Designing a minibinder against a CYTH domain-containing protein

The binder covers a mixed surface on its target, a CYTH domain-containing protein from Hyphomicrobiales. One part is acidic, with glutamates spread over strands and a loop. Another offers exposed backbone along a strand, and a third presents hydrophobic side chains on a short helix near the end of the chain.

Target sequence: MRFEIERKFLVKDHSWRPSAISWRPLRDGLISQSEGSKVRVRIDDAAAWLTVKGKRLGIARPEYEYEIPIDDAENLIRNVCTGHLIEKTRHFVPHGADMWIVDTFHGRLEGLVWAEIELEDEGQTFARPNWLGDEVTGDPRFRHSTLLSLCETGTSPISLSEILSAGFSSHAEAGAPSCPGSQPSSKCENGRSGPRGTMPDGFRLLIE

The starting binder has 66 residues and three helices: PRFRSAAERDRFIARRMRRLARGILREPSAEANLPRVAEALRARLRSLAARYGRSPSGERFLRVLR

In silico complex, binder last:
């Protein structure tokens, strides 16, 4: 059985950004999520995947991922996926010999940022970057379906504060967001690409 | 032991590194940072080798990243 072993953390500040060495846009659509399983579609600018995740066993959970045609993924997002599309930018951020993933969210979740690290075994330790905040591994407030439910309540971006309070009874405030979540970030720039190039042939062997 | 055989260890290291490289190297942004990408991948691989031992796939990846 294929397992992912992953820990998830909030992020204190933006000081991770200069260390990012690569990033990609992701669009995630949820097909199904229950207590024990998740099925999603993910599209980046090059390919699409169908991902099935099983019930968490400690910090490990079964994961199977299959590349699918992009046109099929677009149709699944439009016609089958539930709720709003999750849009994020995934950054790869080295820290020593560790590779961190920092996801920055857009649209209805603008301003949300979290970090993930995939581990080789459950007891593995790692150095904590200065920008790392509280651990939220397995916290149901950050489940895909939970985030989508919060997004159904209006047009404002959902704040981290609203996500954190969703695990506590706030029945009197259902459907009435009172405060926009985010401050203006740096303006979005359409950076011109660096050199147009192909990946060196040696690196192609890494991904085959 | 974490692995039942040298072959299982080699497959684990190969799969781990290939998954990471595919995530990083599929995007145009990685092409602008190839020296930093190569150094980060080498550091990750040396860390895996220090924890689990050297393997044929690990040595092959190091040669490619030079």
């Amino acid at each position: 059985m294929r397992f992912e072993i992953e820990r998830k953390f909030l992020v204190k500040d933006h000081s991770w950004r200069p260390s990012a060495i690569s990033w990609r846009p992701l669009r995630d659509g949820l097909i199904s999520q229950s207590e024990g399983s998740k099925v999603r579609v993910r599209i980046d600018d090059a390919a699409a995947w169908l991902t099935v995740k099983g019930k968490r066993l400690g910090i490990a959970r079964p994961e199977y991922e299959y590349e699918i045609p992009i046109d099929d993924a677009e149709n699944l997002i439009r016609n089958v996926c539930t709720g709003h599309l999750i849009e994020k930018t995934r950054h790869f951020v080295p820290h020593g010999a560790d590779m961190w993933i920092v996801d920055t969210f857009h649209g209805r979740l603008e301003g949300l940022v979290w970090a993930e690290i995939e581990l080789e075994d459950e007891g593995q330790t790692f150095a904590r970057p200065n920008w790392l905040g509280d651990e939220v591994t397995g916290d149901p407030r950050f489940r895909h379906s939970t985030l989508l439910s919060l997004c159904e309540t209006g047009t404002s971006p959902i704040s981290l504060s609203e996500i954190l309070s969703a695990g506590f009874s706030s029945h009197a405030e259902a459907g009435a967001p009172s405060c926009p979540g985010s401050q203006p970030s740096s303006k979005c720039e359409n950076g011109r690409s660096g050199p147009r190039g192909t990946m060196p042939d040696g690196f192609r062997l890494l991904i085959e | 032991p974490r692995f039942r055989s040298a072959a299982e260890r080699d497959r684990f290291i190969a799969r781990r590194m290939r998954r990471l490289a595919r995530g990083i190297l599929r995007e145009p942004s990685a092409e602008a940072n190839l020296p930093r990408v190569a150094e980060a991948l080498r550091a990750r691989l040396r860390s895996l080798a220090a924890r689990y031992g050297r393997s044929p796939s690990g040595e092959r990846f190091l040669r490619v990243l030079r």

However plausible they look, all the structures and binding effects described here are computed, not measured. Every edit is made in the binder, and each mutant is compared with the working design, the best one up to that point.

Mutant 1. What does p.Phe61Ser do to binding? Prediction: it impairs it severely. In the working design, Phe61 on the third helix rests against the target's Leu206. With serine, the binder has no reliably predicted position on the target. A small polar side chain probably cannot cover that leucine or support the surrounding hydrophobic packing. Phe61 stays.

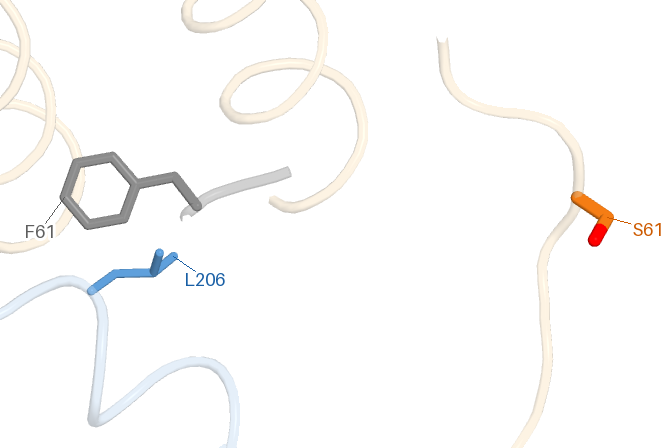
The site of p.Phe61Ser, with the old side chain in gray, the new one in orange and target Leu206 in blue. Only one of the repeated predictions is pictured each time, with dashes for its possible hydrogen bonds; a bond that most other predictions lack is treated as absent in the text.

Mutant 2. Does p.Arg22Ala outperform the working design at binding? Prediction: no, it underperforms. Arg22, on the first helix, lies against the target's Ile207 and hydrogen-bonds to its backbone, whereas alanine only grazes that residue. The methyl group seems too short to bridge the gap, and the edit is dropped.

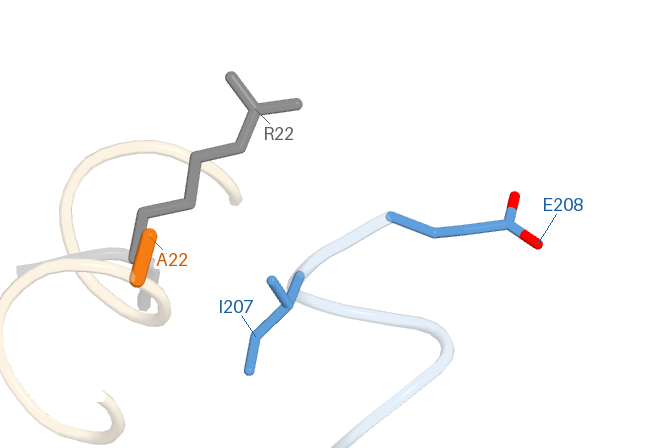
The edit p.Arg22Ala beside target Ile207 and Glu208.

Mutant 3. Is p.Ser29Phe a stronger or weaker binder than the working design? Prediction: weaker. Ser29, at the start of the second helix, nestles against the target's Trp23 and hydrogen-bonds to its backbone. Phenylalanine merely brushes target Pro195, and hydrogen bonds from binder Arg2 and Tyr52 to the target's acidic loop also disappear. A small polar side chain probably fits this close approach better than a ring, so Ser29 stays.

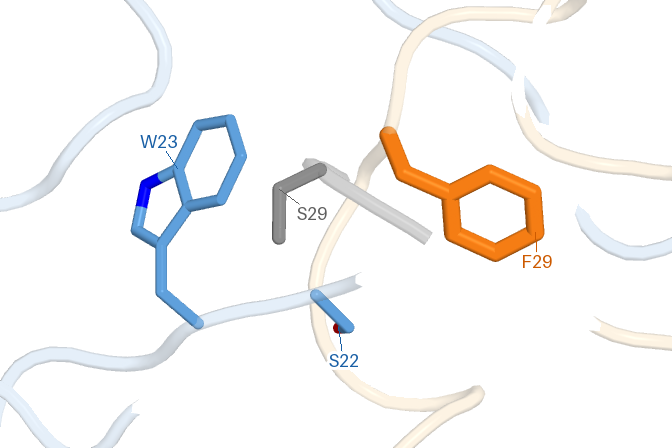
The edit p.Ser29Phe with target Ser22 and Trp23.

Mutant 4. Keep or toss p.Asn33Ile, as far as binding goes? Prediction: toss; binding worsens greatly. Asn33, on the second helix, touches the target's Ile21 and hydrogen-bonds to its backbone. The mutant yields no dependable model of the complex. Isoleucine is similar in size but has no amide, which suggests that polar pairing helps locate this helix.

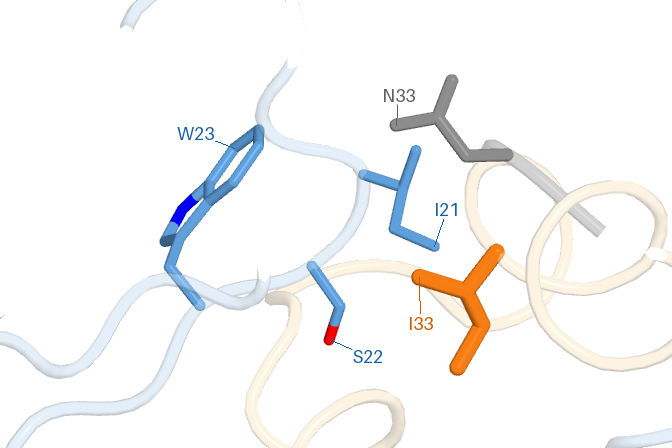
The edit p.Asn33Ile near target Ile21, Ser22 and Trp23.

Mutant 5. How does p.Ala38Arg affect binding? Prediction: it improves it. Alanine and arginine at this second-helix position both contact the target's Phe203, and binder Glu31 gains a contact with target Gly197. Arginine's long side chain may cover the aromatic ring more fully than a methyl group can. This mutant becomes the working design.

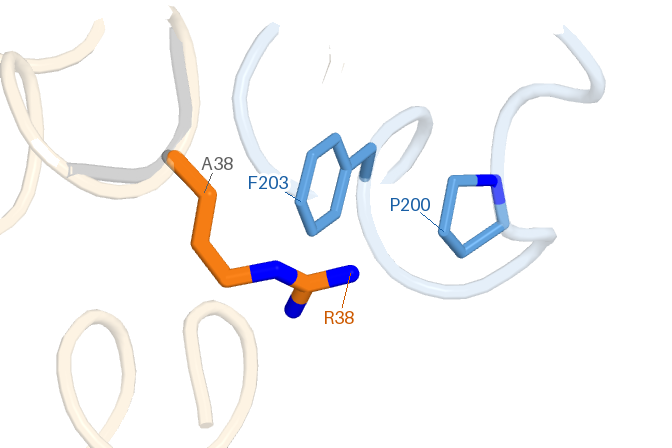
The edit p.Ala38Arg with target Pro200 and Phe203.

Mutant 6. Does p.Arg36Met bind better than the working design? Prediction: no, it underperforms. Arg36, on the second helix, hydrogen-bonds to the backbone of target Pro18 and Ser19 while leaning on target Ile21. Methionine preserves only the Ile21 contact, and binder Glu31 parts from target Gly197. Length alone appears insufficient without hydrogen-bond donors, so Arg36 stays.

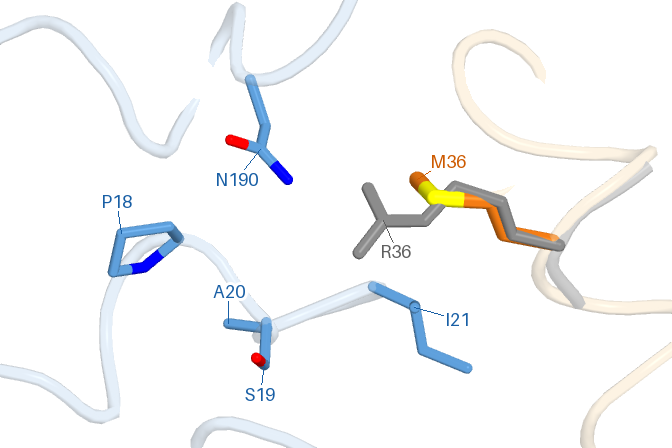
The edit p.Arg36Met beside target Pro18, Ser19, Ala20 and Ile21.

Mutant 7. Is p.Phe12Trp/p.Leu34Glu/p.Arg38Lys a stronger or weaker binder than the working design? Prediction: neither, about on par. Beforehand, Phe12 on the first helix touches target Glu120, Leu34 on the second meets target Met199, Pro200 and Phe203, and Arg38 shares that phenylalanine. The mutant sits differently: Trp12 and Glu34 find no lasting partner, and Lys38 skims target Ser22. These contacts do not explain the even result, and they say little about what the original arrangement tolerates. None of the edits is kept.

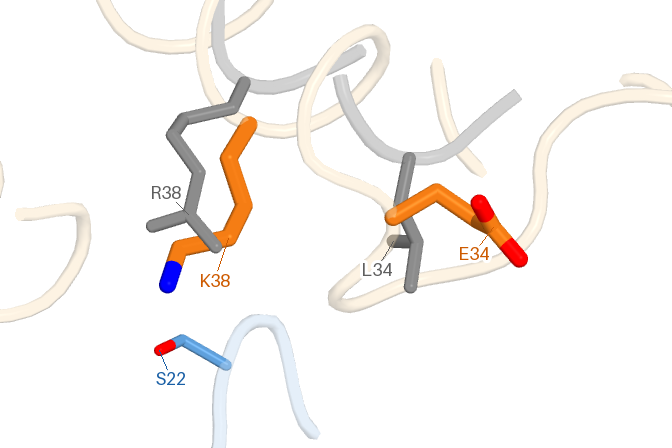
The edits p.Leu34Glu/p.Arg38Lys with target Ser22.

Mutant 8. Keep or toss p.Gly23Phe? Prediction: toss; binding worsens sharply. Gly23, on the first helix, makes only glancing contact with target Ser22, Arg24 and Phe92. Phenylalanine presses against the latter two and forms a backbone hydrogen bond to that arginine. Despite some other gains, binder Phe12 loses target Glu120, and binder Arg16 loses its packing and backbone hydrogen bond with target Glu118. The ring may wedge the helix away from the acidic patch.

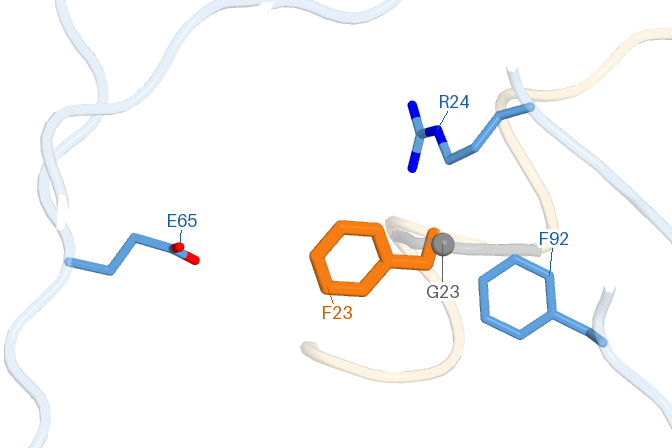
The edit p.Gly23Phe among target Arg24, Glu65 and Phe92.

Mutant 9. What does p.Arg16Met/p.Arg18Met/p.Arg22Tyr do to binding? Prediction: it impairs it severely. Among these first-helix arginines, Arg16 forms salt bridges with target Glu118 and Glu120, while Arg18 and Arg22 contact target Ile207. The mutant cannot be placed on the target with confidence. Losing positive charge opposite the glutamates is a plausible cause, but no single edit can be blamed, and all are dropped.

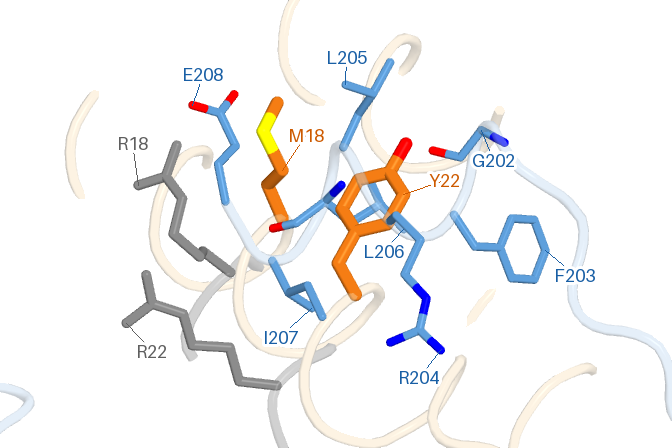
The edits p.Arg18Met/p.Arg22Tyr beside target residues Gly202 through Glu208.

Mutant 10. Does p.Gly23Asp/p.Arg36Phe/p.Arg60Tyr outperform the working design at binding? Prediction: no, it falls far short. In the working design, Gly23 lies close to the target's strands, Arg36 bonds to the backbone of target Pro18 and Ser19, and Arg60 on the third helix has no regular target partner. No trustworthy complex emerges for the mutant. Crowding at position 23 and lost donors at 36 would fit earlier results, but the effects cannot be separated. The working design stands.

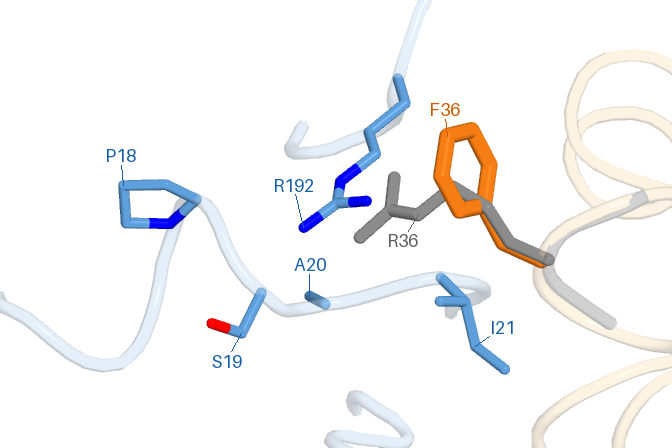
The edit p.Arg36Phe with target Pro18, Ser19, Ala20, Ile21 and Arg192.

Mutant 11. Is p.Arg60Glu a stronger or weaker binder than the working design? Prediction: much weaker. Arg60 has no persistent contact with the target, and glutamate only brushes target Leu206. Yet the binder shifts: its Arg51 and Tyr52 gain contacts with target Glu120, while its Phe12, Arg16 and Ala21 lose some of theirs. Local contacts do not explain this; charge reversal may disturb the binder's fold or its attraction to the acidic surface. Arg60 stays.

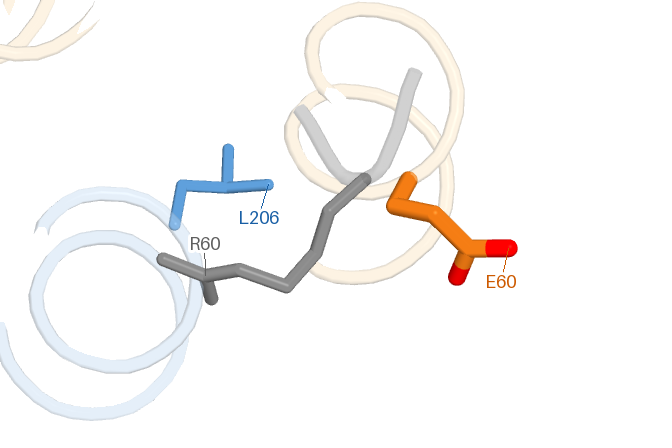
The edit p.Arg60Glu with target Leu206.

Mutant 12. Keep or toss p.Leu34Pro? Prediction: toss; binding worsens greatly. Leu34 fits against target Met199, Pro200 and Phe203, and proline holds on to none of them. The binder moves, losing contacts that include the hydrogen bond from its Ser29 to target Trp23. Proline lacks the backbone amide hydrogen used in a helix, so it probably distorts the second helix as well as removing packing.

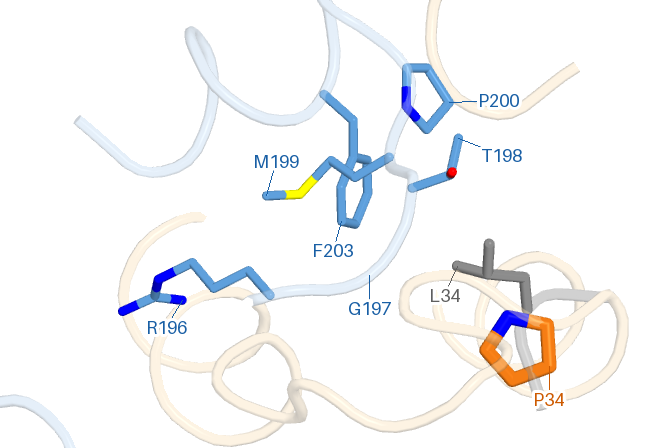
The edit p.Leu34Pro near target Met199, Pro200 and Phe203.

Mutant 13. How does p.Arg44Lys affect binding? Prediction: it improves it. Either side chain forms a salt bridge from the second helix to target Glu120. Elsewhere, binder Ser29 gains contact with target Ser22, while binder Arg16 loses its salt bridge to target Glu118, and binder Leu20 and Ile24 lose some packing. The charge pairing at 44 survives, but the contacts do not account for the gain. Lys44 joins Arg38 in the working design.

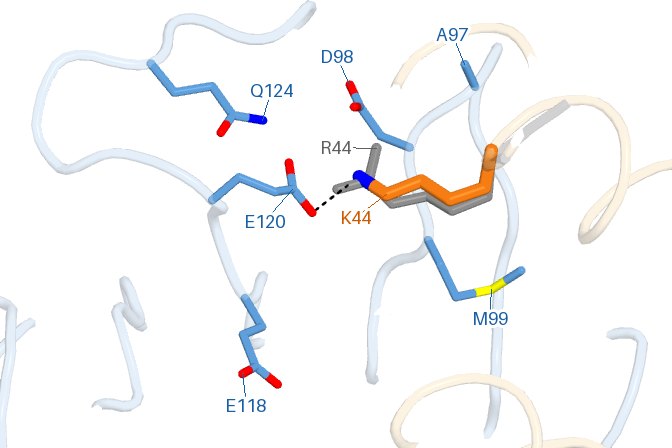
The edit p.Arg44Lys among target Ala97, Asp98, Met99, Glu118 and Glu120.

Mutant 14. Does p.Glu27Ala/p.Arg46Glu/p.Phe61Met outperform the working design at binding? Prediction: yes, it does. In the loop after the first helix, Glu27 forms a salt bridge with target Arg204, whereas alanine rests against target Arg24. Position 46, on the second helix, has no stable target contact in either form. Met61 keeps phenylalanine's contact with target Leu206, consistent with a need for hydrophobic bulk there. Binder Glu31 and Arg36 gain hydrogen bonds to target Thr198 and Ala20, respectively, although binder Arg19 loses a salt bridge to target Glu4. The credit cannot be divided, and all three edits enter the working design.

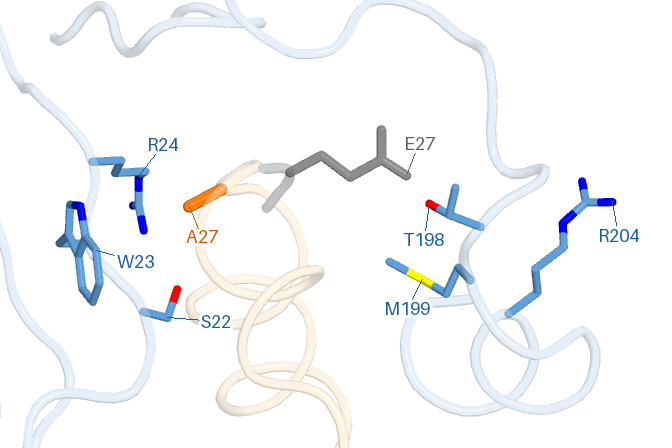
The edit p.Glu27Ala with target Ser22, Trp23, Arg24 and Arg204.

Mutant 15. Is p.Ser29Phe/p.Lys44Ile/p.Leu65Val a stronger or weaker binder than the working design? Prediction: weaker. Phe29 again gives up the hydrogen bond to target Trp23. Ile44 trades the salt bridge with target Glu120 for contact with target Met99. On the third helix, the shorter Val65 scarcely reaches target Phe203 and Leu206, which leucine covers. Each change could contribute, though only p.Ser29Phe has been tried alone. All are dropped.

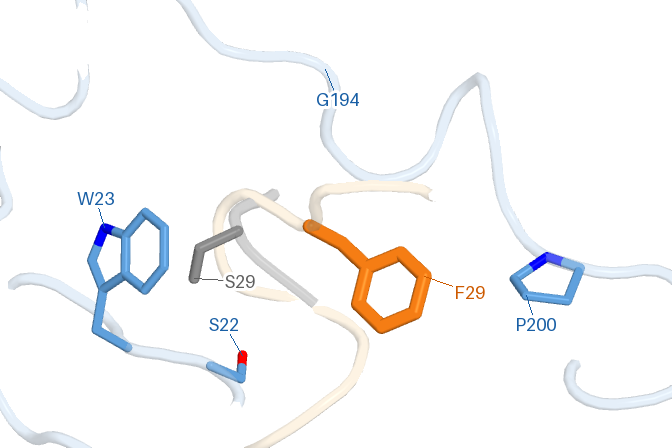
The edit p.Ser29Phe with target Ser22, Trp23, Gly194 and Pro200.

Mutant 16. Keep or toss p.Arg22Phe? Prediction: either; binding is about the same. Phenylalanine loses arginine's hydrogen bonds to the backbone of target Ile207 and Glu208 but still lies against the isoleucine. Set beside the alanine mutant, this suggests that reach and packing matter more here than charge. The working design retains Arg22.

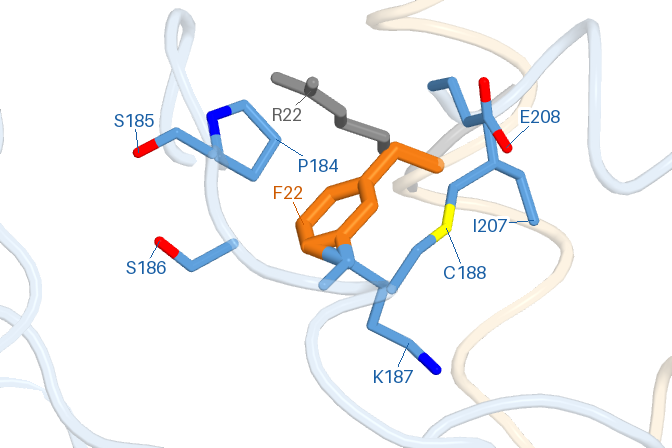
The edit p.Arg22Phe with target Ile207, Glu208 and Pro184 through Cys188.

Mutant 17. What does p.Leu34Phe do to binding? Prediction: it has no clear effect. Leu34 now touches target Pro200 and Phe203, and the larger ring also reaches target Thr198 and Met199. Meanwhile, binder Arg22 loses its hold on target Ile207, and binder Glu31 its hydrogen bond to target Thr198. The gains and losses may cancel, and Leu34 stays.

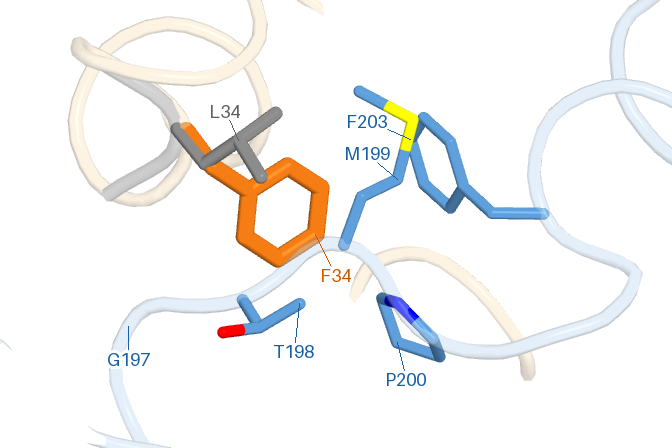
The edit p.Leu34Phe beside target Thr198, Met199, Pro200 and Phe203.

The best design overall is mutant 14, which carries p.Glu27Ala/p.Ala38Arg/p.Arg44Lys/p.Arg46Glu/p.Phe61Met. It is predicted to bind far better than the starting binder, and its interface is modelled with confidence.

Final sequence: PRFRSAAERDRFIARRMRRLARGILRAPSAEANLPRVREALRAKLESLAARYGRSPSGERMLRVLR

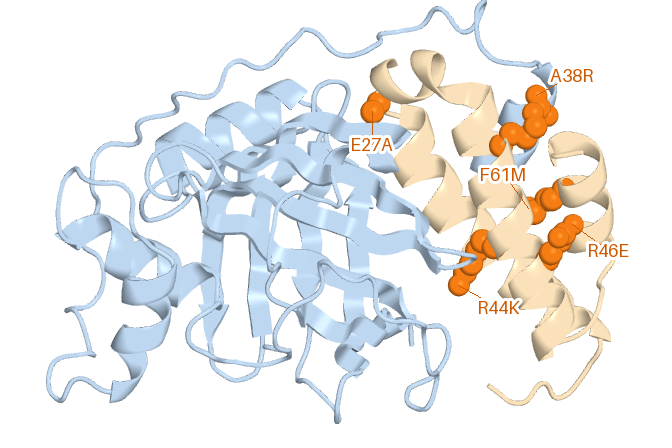
The whole final complex, with the target in pale blue, the binder in pale orange and side chains that differ from the start as orange spheres.

What does this target want from a binder? Opposite its Glu63, Glu118 and Glu120, the predictions favor positive side chains, supplied by binder Arg16, Arg19, Lys44 and Arg51, with lysine preferred to arginine at 44. Along the target backbone from Pro18 to Trp23, they favor hydrogen-bonding side chains: the binder's small Ser29, its Asn33 and its long Arg36. Binder Leu20 and Ile24 add hydrophobic contact with target Met99.

Around target Phe203, Leu206 and Ile207, the predictions favor side chains large enough to pack. These include binder Leu25 and Leu65, leucine or phenylalanine at 34, methionine or phenylalanine at 61, arginine over alanine at 38, and arginine or phenylalanine at 22. They argue against shrinking binder positions 22 or 61, replacing the polar groups at 29, 33 or 36 with hydrophobic ones, adding bulk at Gly23, placing proline at 34, and reversing the charge at Arg60, even though that residue has no lasting contact with the target.